The starting design is a nanobody directed at glycine cleavage system protein H from a Candidatus Bathyarchaeota archaeon. All structures and binding outcomes here are computed predictions, not laboratory measurements.

Target sequence: MPTWETISIQKRLLEEVESLVRKGYYLCVSEFVTEAVQNLLEKIWRERKRLLYTRKHAWIENALGKTRVGLSEYAAKRLKTIIDVRTGDTGQIIKQGEPLALLETTSNRLFVLFSPVSGKINRVNERVLEEPYLINEDAYGVGWIVEISPLNFEIEKEQLLKFEDYNNWVNSLQGRLLQR

Starting nanobody: DVQLVESGGGLVNPGGSLRLSCAASGRTFSTNNMGWFRQAPGKEREFVVAINPDGRIIDAVSLEGRFTISRDNAKNTVYLQINSLRPEDTAVYYCASDGSGFRRSRLVNQDADYWGQGTLVTVSS

Predicted complex (target, then binder):
């Protein structure tokens, strides 16, 4: 049998949910909230499990052909607001582990993003160049930074982490965040 | 004519701290980016962090919160404070410098004008 717990929710949001229940879209508030949480959890895990990661916080889509690369959500949150992005050029050949982008933050620091794989930069996300904060808002979605054509993906991906291993790595760095 | 001399390495227990120093001789310190690299046994040398003449930082590992770089222009010395040391931090740590601009620093590509000889940090397991 599932166990149940109570949570606090903003009154304004609760009133909107209660309106849907009164209109018959849902049986009760708990049904809506449970479904919303389940859907969000599934989306979060699906997005992350389709990526491969480095211990230096890059992600790449685990797909054939041209694939997107970006900064992990963990890193984006810890860097705080990103205000400028500089990347390699379209057409440039990059080796695995070489600098791919420099991310400037509000604290006058540059964070170095290293390429997860060797490949050719096919295009740069112009939206992120114009609106760097998109990396903070949606690191795994619209916050992608470059699209790359990997040169040796099937071999190099063996050195990359799946989400579970990346998450374990990140938790070992913080040791205390998820256990406390 | 520029020499970089690292010091402060040694054997430490896990969880301990070390402060590495890099003393520069010659006239380039005050105008150059100063950086730290490390090379673990059997691995390629990797960029850790750099600091420009104005104190602005380029880093690859600061998200862990364990590495802090600083410089003292009066003493021509750059420092690397390493806290919460782990066995995987065991490496030879190198100091390096380049005269490029902050955003064009060549240190991230391991292209430096001058290199030190390194100081060994060993973290017991």
């Amino acid at each position: 049998m599932p166990t149940w717990e109570t949570i606090s929710i903003q009154k304004r949001l609760l009133e909107e949910v209660e309106s849907l229940v009164r209109k018959g879209y849902y049986l009760c508030v708990s049904e809506f909230v449970t479904e919303a949480v389940q859907n969000l959890l599934e989306k979060i895990w699906r997005e992350r499990k389709r990526l491969l990661y480095t211990r230096k916080h890059a992600w790449i889509e685990n797909a054939l052909g041209k694939t997107r690369v970006g900064l992990s959500e963990y890193a984006a949150k810890r860097l705080k607001t990103i205000i400028d992005v500089r990347t390699g050029d379209t057409g440039q050949i990059i080796k695995q582990g070489e600098p791919l982008a420099l991310l400037e933050t509000t604290s006058n620091r540059l964070f170095v993003l290293f390429s997860p794989v060797s490949g050719k930069i096919n295009r740069v996300n112009e939206r992120v160049l114009e609106e760097p904060y998109l990396i903070n808002e949606d690191a795994y979605g619209v916050g992608w930074i470059v699209e790359i054509s990997p040169l040796n993906f099937e071999i190099e991906k063996e050195q990359l982490l799946k989400f579970e291993d990346y998450n374990n790595w990140v938790n070992s760095l913080q040791g205390r965040l998820l256990q406390r | 004519d520029v020499q970089l001399v690292e010091s402060g390495g040694g054997l430490v227990n896990p969880g301990g701290s070390l402060r590495l120093s890099c003393a520069a001789s010659g006239r380039t310190f005050s105008t150059n980016n100063m950086g730290w690299f490390r090379q673990a046994p059997g691995k390629e040398r990797e960029f850790v962090v750099a600091i420009n003449p104005d104190g602005r930082i380029i880093d690859a590992v600061s998200l862990e919160g364990r590495f802090t770089i600083s410089r003292d222009n009066a003493k021509n010395t750059v420092y690397l404070q390493i806290n919460s040391l782990r066995p995987e931090d065991t490496a030879v740590y190198y100091c390096a410098s380049d005269g490029s601009g902050f955003r064009r620093s060549r240190l991230v590509n391991q292209d430096a004008d001058y290199w030190g000889q390194g100081t060994l940090v060993t973290v017991s397991s």

Numbering runs sequentially along each chain, not by an antibody scheme. The binder's CDR2 lies along a target strand, with Ile57 and Asp59 making backbone hydrogen bonds to target Leu110 and, for Asp59, Val112. Framework Leu63 nestles among target His57, Ala75, Arg78, Leu79 and Phe111, while binder Glu46 and Asp59 form salt bridges with target Lys56 and Arg109, respectively. From CDR3, Phe102, Arg103 and Val108 also reach the target.

## Mutant 1

Problem: What does R103G+L107R+V108I, all in CDR3, do to the starting design?

Solution: Predicted binding is far weaker, with no reliable pose. Glycine removes binder Arg103's salt bridge to target Glu104, and isoleucine enlarges a valine resting on target Pro99 and Val112. Binder Leu107 has no steady contact to lose, but any of the three changes could contribute.

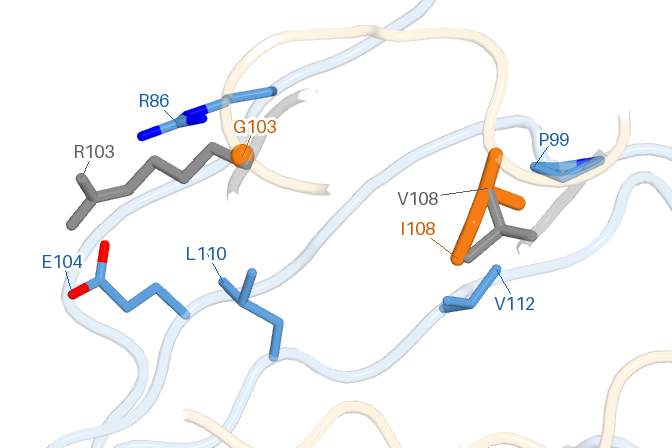
V108I and R103G near target Arg86, Pro99, Glu104 and Val112, with old side chains gray, new ones orange and target residues blue. Only one of the repeated predictions is pictured each time, with dashes for its possible hydrogen bonds; the text counts only contacts that most of the models share.

## Mutant 2

Problem: How does I57S+R103H+N109Y, spanning CDR2 and CDR3, fare?

Solution: The calculation strongly disfavors it and cannot place the binder confidently. Serine offers less surface than Ile57 for packing against target Arg109, and histidine is a poor substitute in the salt bridge to target Glu104. Binder Asn109 only grazes target Pro99 beforehand.

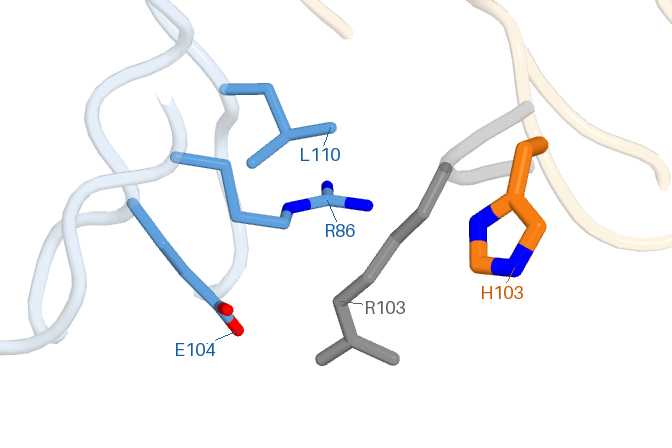
R103H, laid onto the earlier pose, beside target Arg86, Glu104 and Leu110.

## Mutant 3

Problem: I58L+F102W+V108M keeps three loop residues hydrophobic. What follows?

Solution: It is predicted to be very harmful, leaving the pose uncertain. In the baseline, binder Ile58 and Phe102 both lean on target Leu110, and Val108 on target Pro99 and Val112. Shape probably matters here as well as hydrophobicity.

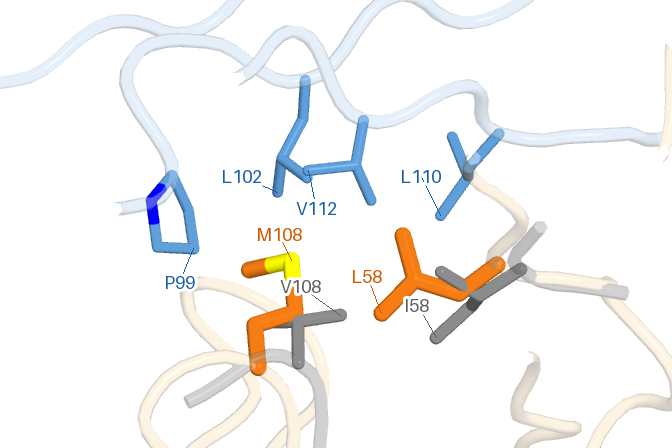
V108M and I58L with target Pro99, Leu102, Leu110 and Val112.

## Mutant 4

Problem: What happens when R56N+D59F+V108Y removes two CDR2 charges and enlarges a CDR3 side chain?

Solution: Affinity is expected to fall sharply, and no dependable pose emerges. Phenylalanine cannot reproduce Asp59's salt bridge with target Arg109. Shortening binder Arg56, which touches target Asn108, or crowding target Pro99 with tyrosine may also cost something.

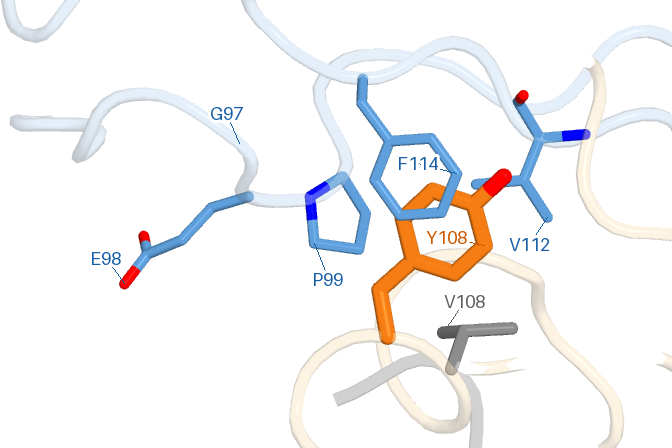
V108Y, laid onto the earlier pose, near target Glu98, Pro99, Val112 and Phe114.

## Mutant 5

Problem: Where does I57D+V108Y+N109V lead?

Solution: It is predicted to impair binding severely, with no settled placement. Aspartate might seem suited to target Arg109, but it replaces an isoleucine that packs against that residue within the paired CDR2 strand. The two CDR3 changes near target Pro99 prevent assigning blame.

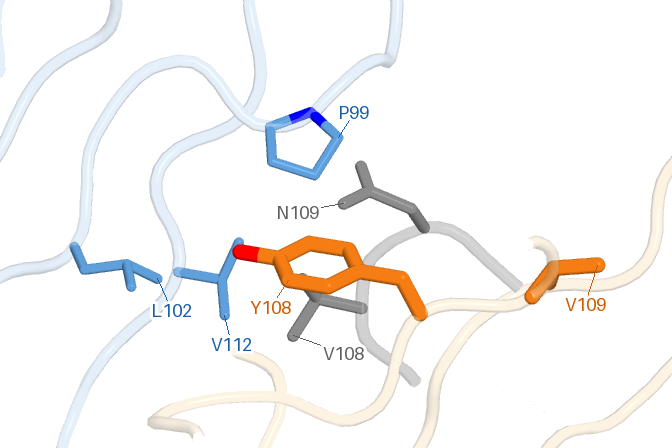
V108Y and N109V, laid onto the earlier pose, with target Pro99, Leu102 and Val112.

## Mutant 6

Problem: What should we expect from I57K+I58V+F102L?

Solution: Predicted binding is much weaker, and the pose is unresolved. Lysine would bring a positive charge near target Arg109, while the other changes shrink two side chains covering target Leu110. Repulsion and lost packing are both plausible.

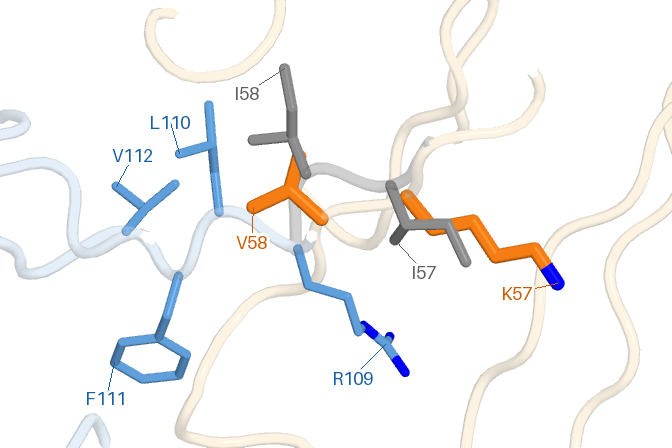
I57K and I58V, laid onto the earlier pose, along target Arg109, Leu110, Phe111 and Val112.

## Mutant 7

Problem: F102D+R103Y alters two neighbors in CDR3. How does binding respond?

Solution: The pair is predicted to be helpful and becomes the baseline. Binder Arg103 pairs with target Glu104 but sits close to the positive target Arg86. Tyr103 trades that salt bridge for packing against target Arg86 and Leu110, with a hydrogen bond to the former, plausibly relieving repulsion.

Binder Asp102 gives up the phenylalanine's contact with target Leu110. Elsewhere, binder Arg104 gains contact with target Leu102, and binder Arg56 stops packing against target Asn108.

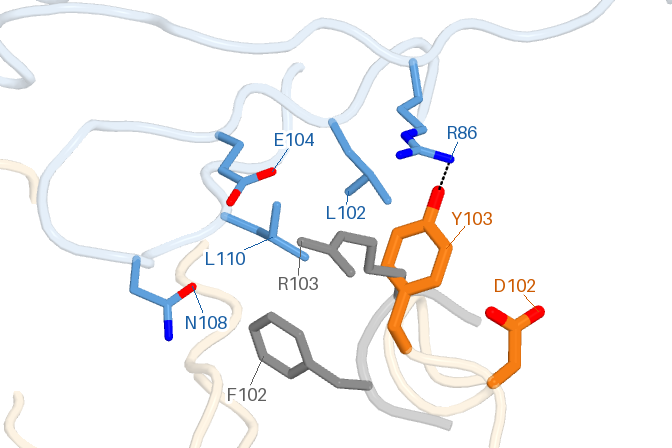
R103Y and F102D with target Arg86, Leu102, Glu104 and Leu110.

## Mutant 8

Problem: What does I57A+D59F+R104Y do to this baseline?

Solution: It is heavily disfavored, with no trustworthy pose. Both CDR2 changes remove side chains that hold target Arg109, one by packing and one by charge, which may loosen the strand pairing. The third replaces the arginine touching target Leu102.

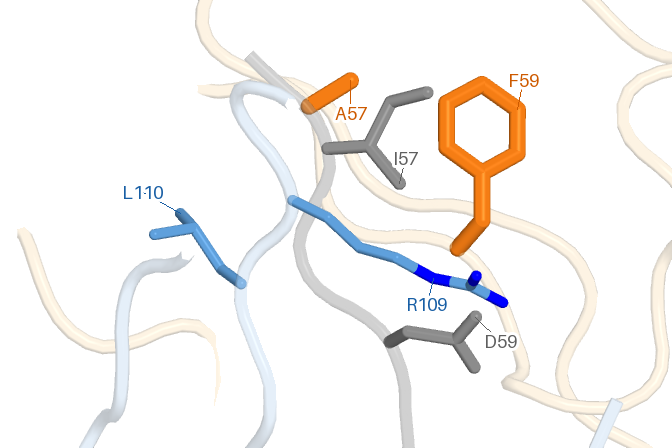
D59F and I57A beside target Arg109 and Leu110.

## Mutant 9

Problem: How does G99S+V108L+N109Y, confined to CDR3, compare?

Solution: It is expected to enhance affinity, and all three changes carry forward. Binder Tyr109 covers target Glu98 and Pro99, where asparagine reaches only the proline. Binder Leu108 keeps target Pro99 but leaves Val112, Ser99 makes no steady contact, and Arg56 loses a hydrogen bond to target Asn108. Aromatic rings often sit well on proline, although the same tyrosine does not rescue mutant 2.

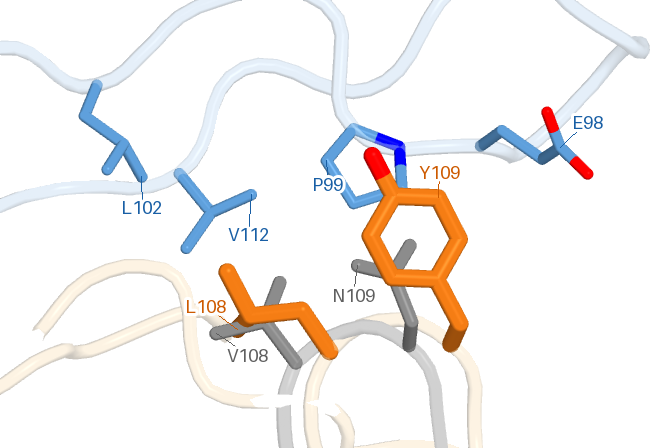
V108L and N109Y with target Glu98, Pro99, Leu102 and Val112.

## Mutant 10

Problem: What comes of R56L+Y103R+Y109P?

Solution: Predicted binding is far weaker. Binder Leu56 extends its reach from target Leu110 to Asn108 and Arg109, and binder Asp102 gains a salt bridge to target Arg86. However, Arg103 loses the tyrosine's hold on target Arg86 and Leu102, Pro109 swaps target Glu98 for Val112, and framework Glu64 loses its salt bridge to target Arg78. The losses apparently outweigh the gains.

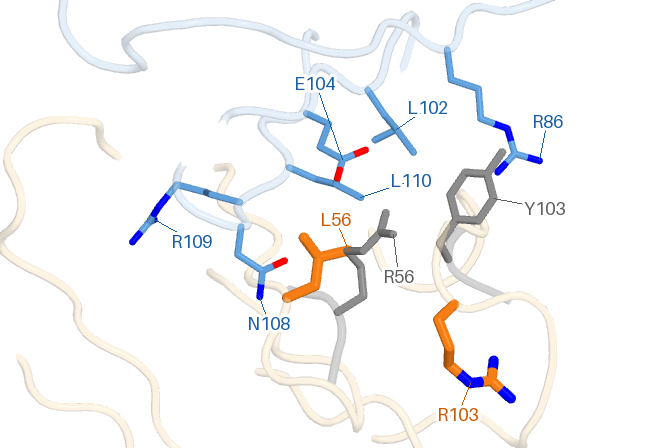
R56L and Y103R among target Arg86, Leu102, Asn108, Arg109 and Leu110.

## Mutant 11

Problem: L108V+Y109R restores a CDR3 valine and adds a charge. Which way does it go?

Solution: It is expected to reduce affinity greatly. Valine adds target Val112 and Phe114 to its contact with Pro99, but arginine keeps only target Pro99, with no salt bridge to Glu98. Binder Glu64 again parts from target Arg78. Losing the tyrosine ring is a plausible cause, though it is not tested alone.

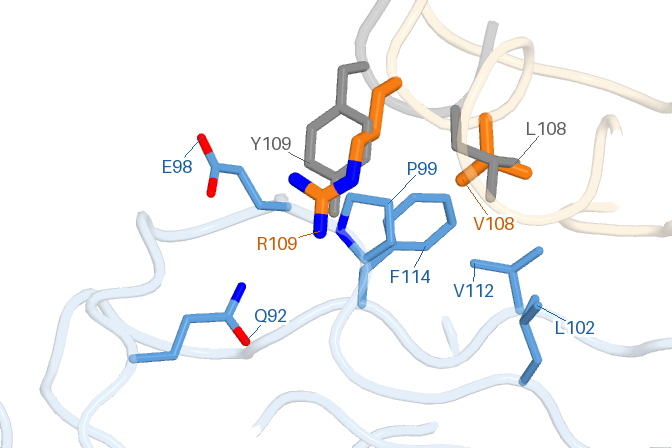
L108V and Y109R near target Glu98, Pro99, Val112 and Phe114.

## Mutant 12

Problem: What if I58L+D59L puts two leucines in CDR2?

Solution: The calculation strongly disfavors it. Binder Leu58 still touches target Leu110, and Leu59 keeps the backbone hydrogen bonds while packing against target Arg109 and Phe111. The salt bridge is gone, suggesting that packing cannot replace Asp59's charge. Framework packing against target Arg78 and Leu173 also disappears.

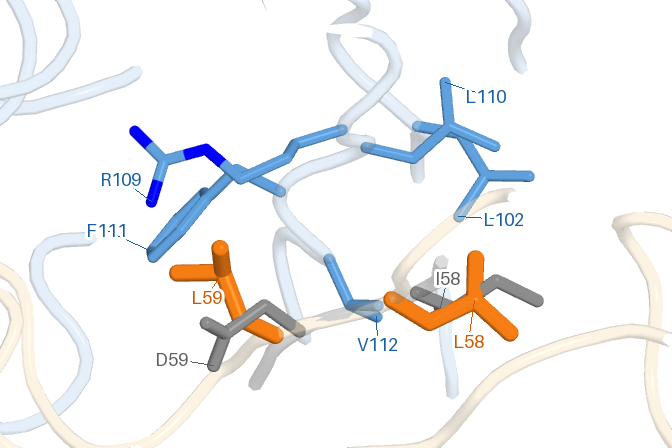
D59L and I58L along target Arg109, Leu110, Phe111 and Val112.

## Mutant 13

Problem: How does the baseline take R56K+I58P+Y103D?

Solution: The combination is predicted to be very harmful, with no convincing pose. Both CDR2 changes replace residues touching target Leu110, and proline may distort the paired strand. Aspartate removes the ring lying against target Arg86 and Leu102.

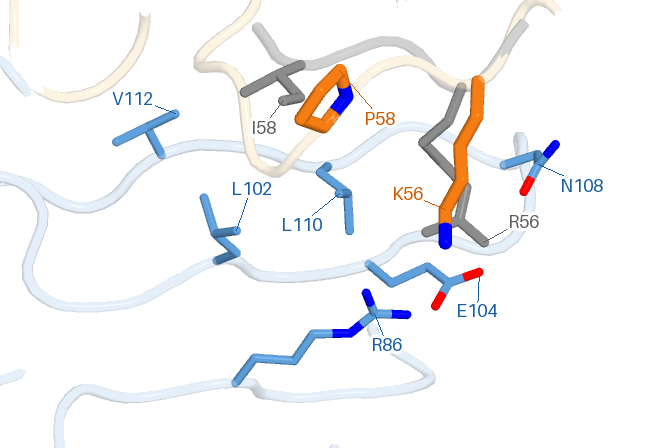
R56K and I58P, laid onto the earlier pose, near target Arg86, Glu104, Leu110 and Val112.

## Mutant 14

Problem: What is the effect of G101P+D102F+Q110G in CDR3?

Solution: It is predicted to improve binding and becomes the baseline. None of these positions steadily touches the target before or after, so direct contacts do not explain the gain. Binder Ile58 adds packing against target Leu102 and Val112, while Arg56 leaves target Leu110 and the like-charged Arg86. A shift in loop shape or flexibility may be responsible.

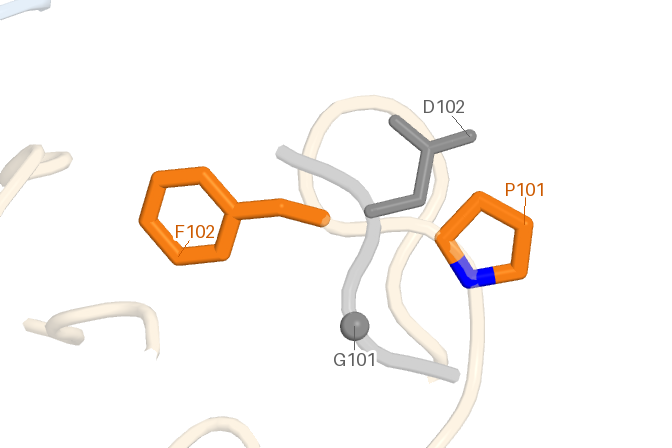
G101P and D102F, with the old binder laid onto the new pose and no target residue close enough to draw.

## Mutant 15

Problem: I57R+L108F enlarges one residue each in CDR2 and CDR3. What results?

Solution: Predicted binding is much weaker, and the pose shifts. Binder Arg57 only brushes target Arg109 and Leu110, losing the isoleucine's backbone hydrogen bond, perhaps through charge repulsion. Binder Phe108 moves from target Pro99 to Leu102 and Val112. Framework Glu46 and Phe67 lose their bonds to target Lys56 and Arg109, respectively.

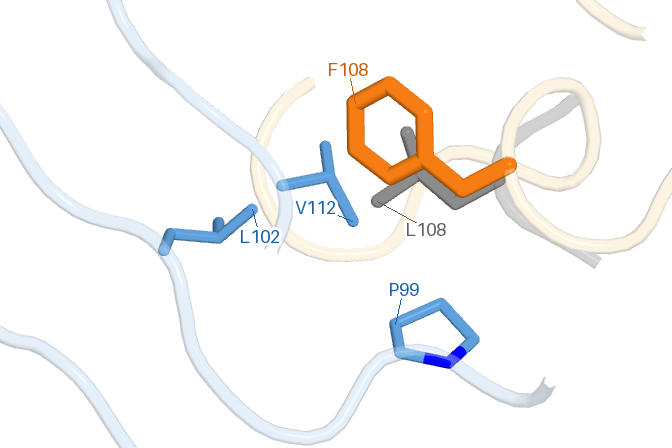
L108F with target Pro99, Leu102 and Val112.

## What the target wants

The best design is mutant 14, which differs from the start by G99S+G101P+R103Y+V108L+N109Y+Q110G. Its predicted binding is far stronger than the starting design's, and its interface is modelled with confidence.

Final nanobody: DVQLVESGGGLVNPGGSLRLSCAASGRTFSTNNMGWFRQAPGKEREFVVAINPDGRIIDAVSLEGRFTISRDNAKNTVYLQINSLRPEDTAVYYCASDSSPFYRSRLLYGDADYWGQGTLVTVSS

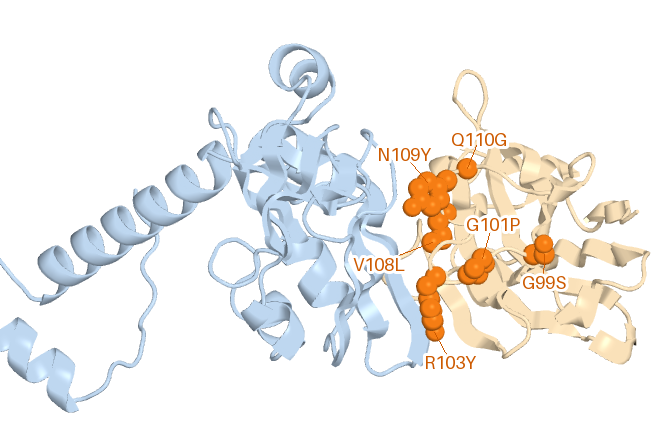
The final complex, with the target pale blue, the binder pale orange and side chains that differ from the start as orange spheres.

The predictions favor an intact CDR2 strand paired with target Leu110 and Val112. Binder Ile57 supplies hydrophobic packing against target Arg109, Asp59 supplies the opposite charge, and Ile58 covers target Leu102, Leu110 and Val112. The framework, never varied here, contributes the hydrophobic Leu63 and salt bridges from Glu46 and Glu64 to target Lys56 and Arg78.

In CDR3, the predictions favor aromatic Tyr103 against target Arg86, Leu102 and Leu110, medium-sized aliphatic Leu108 against target Pro99, and aromatic Tyr109 over target Glu98 and Pro99. Loop residues outside the contact surface also appear to matter.

They disfavor mutants with small or charged residues at binder position 57, replacements for Ile58, loss of the acid at 59, or aromatic bulk at 108. Because every mutant combines changes, each preference remains an inference, and extra contacts alone do not ensure stronger predicted binding.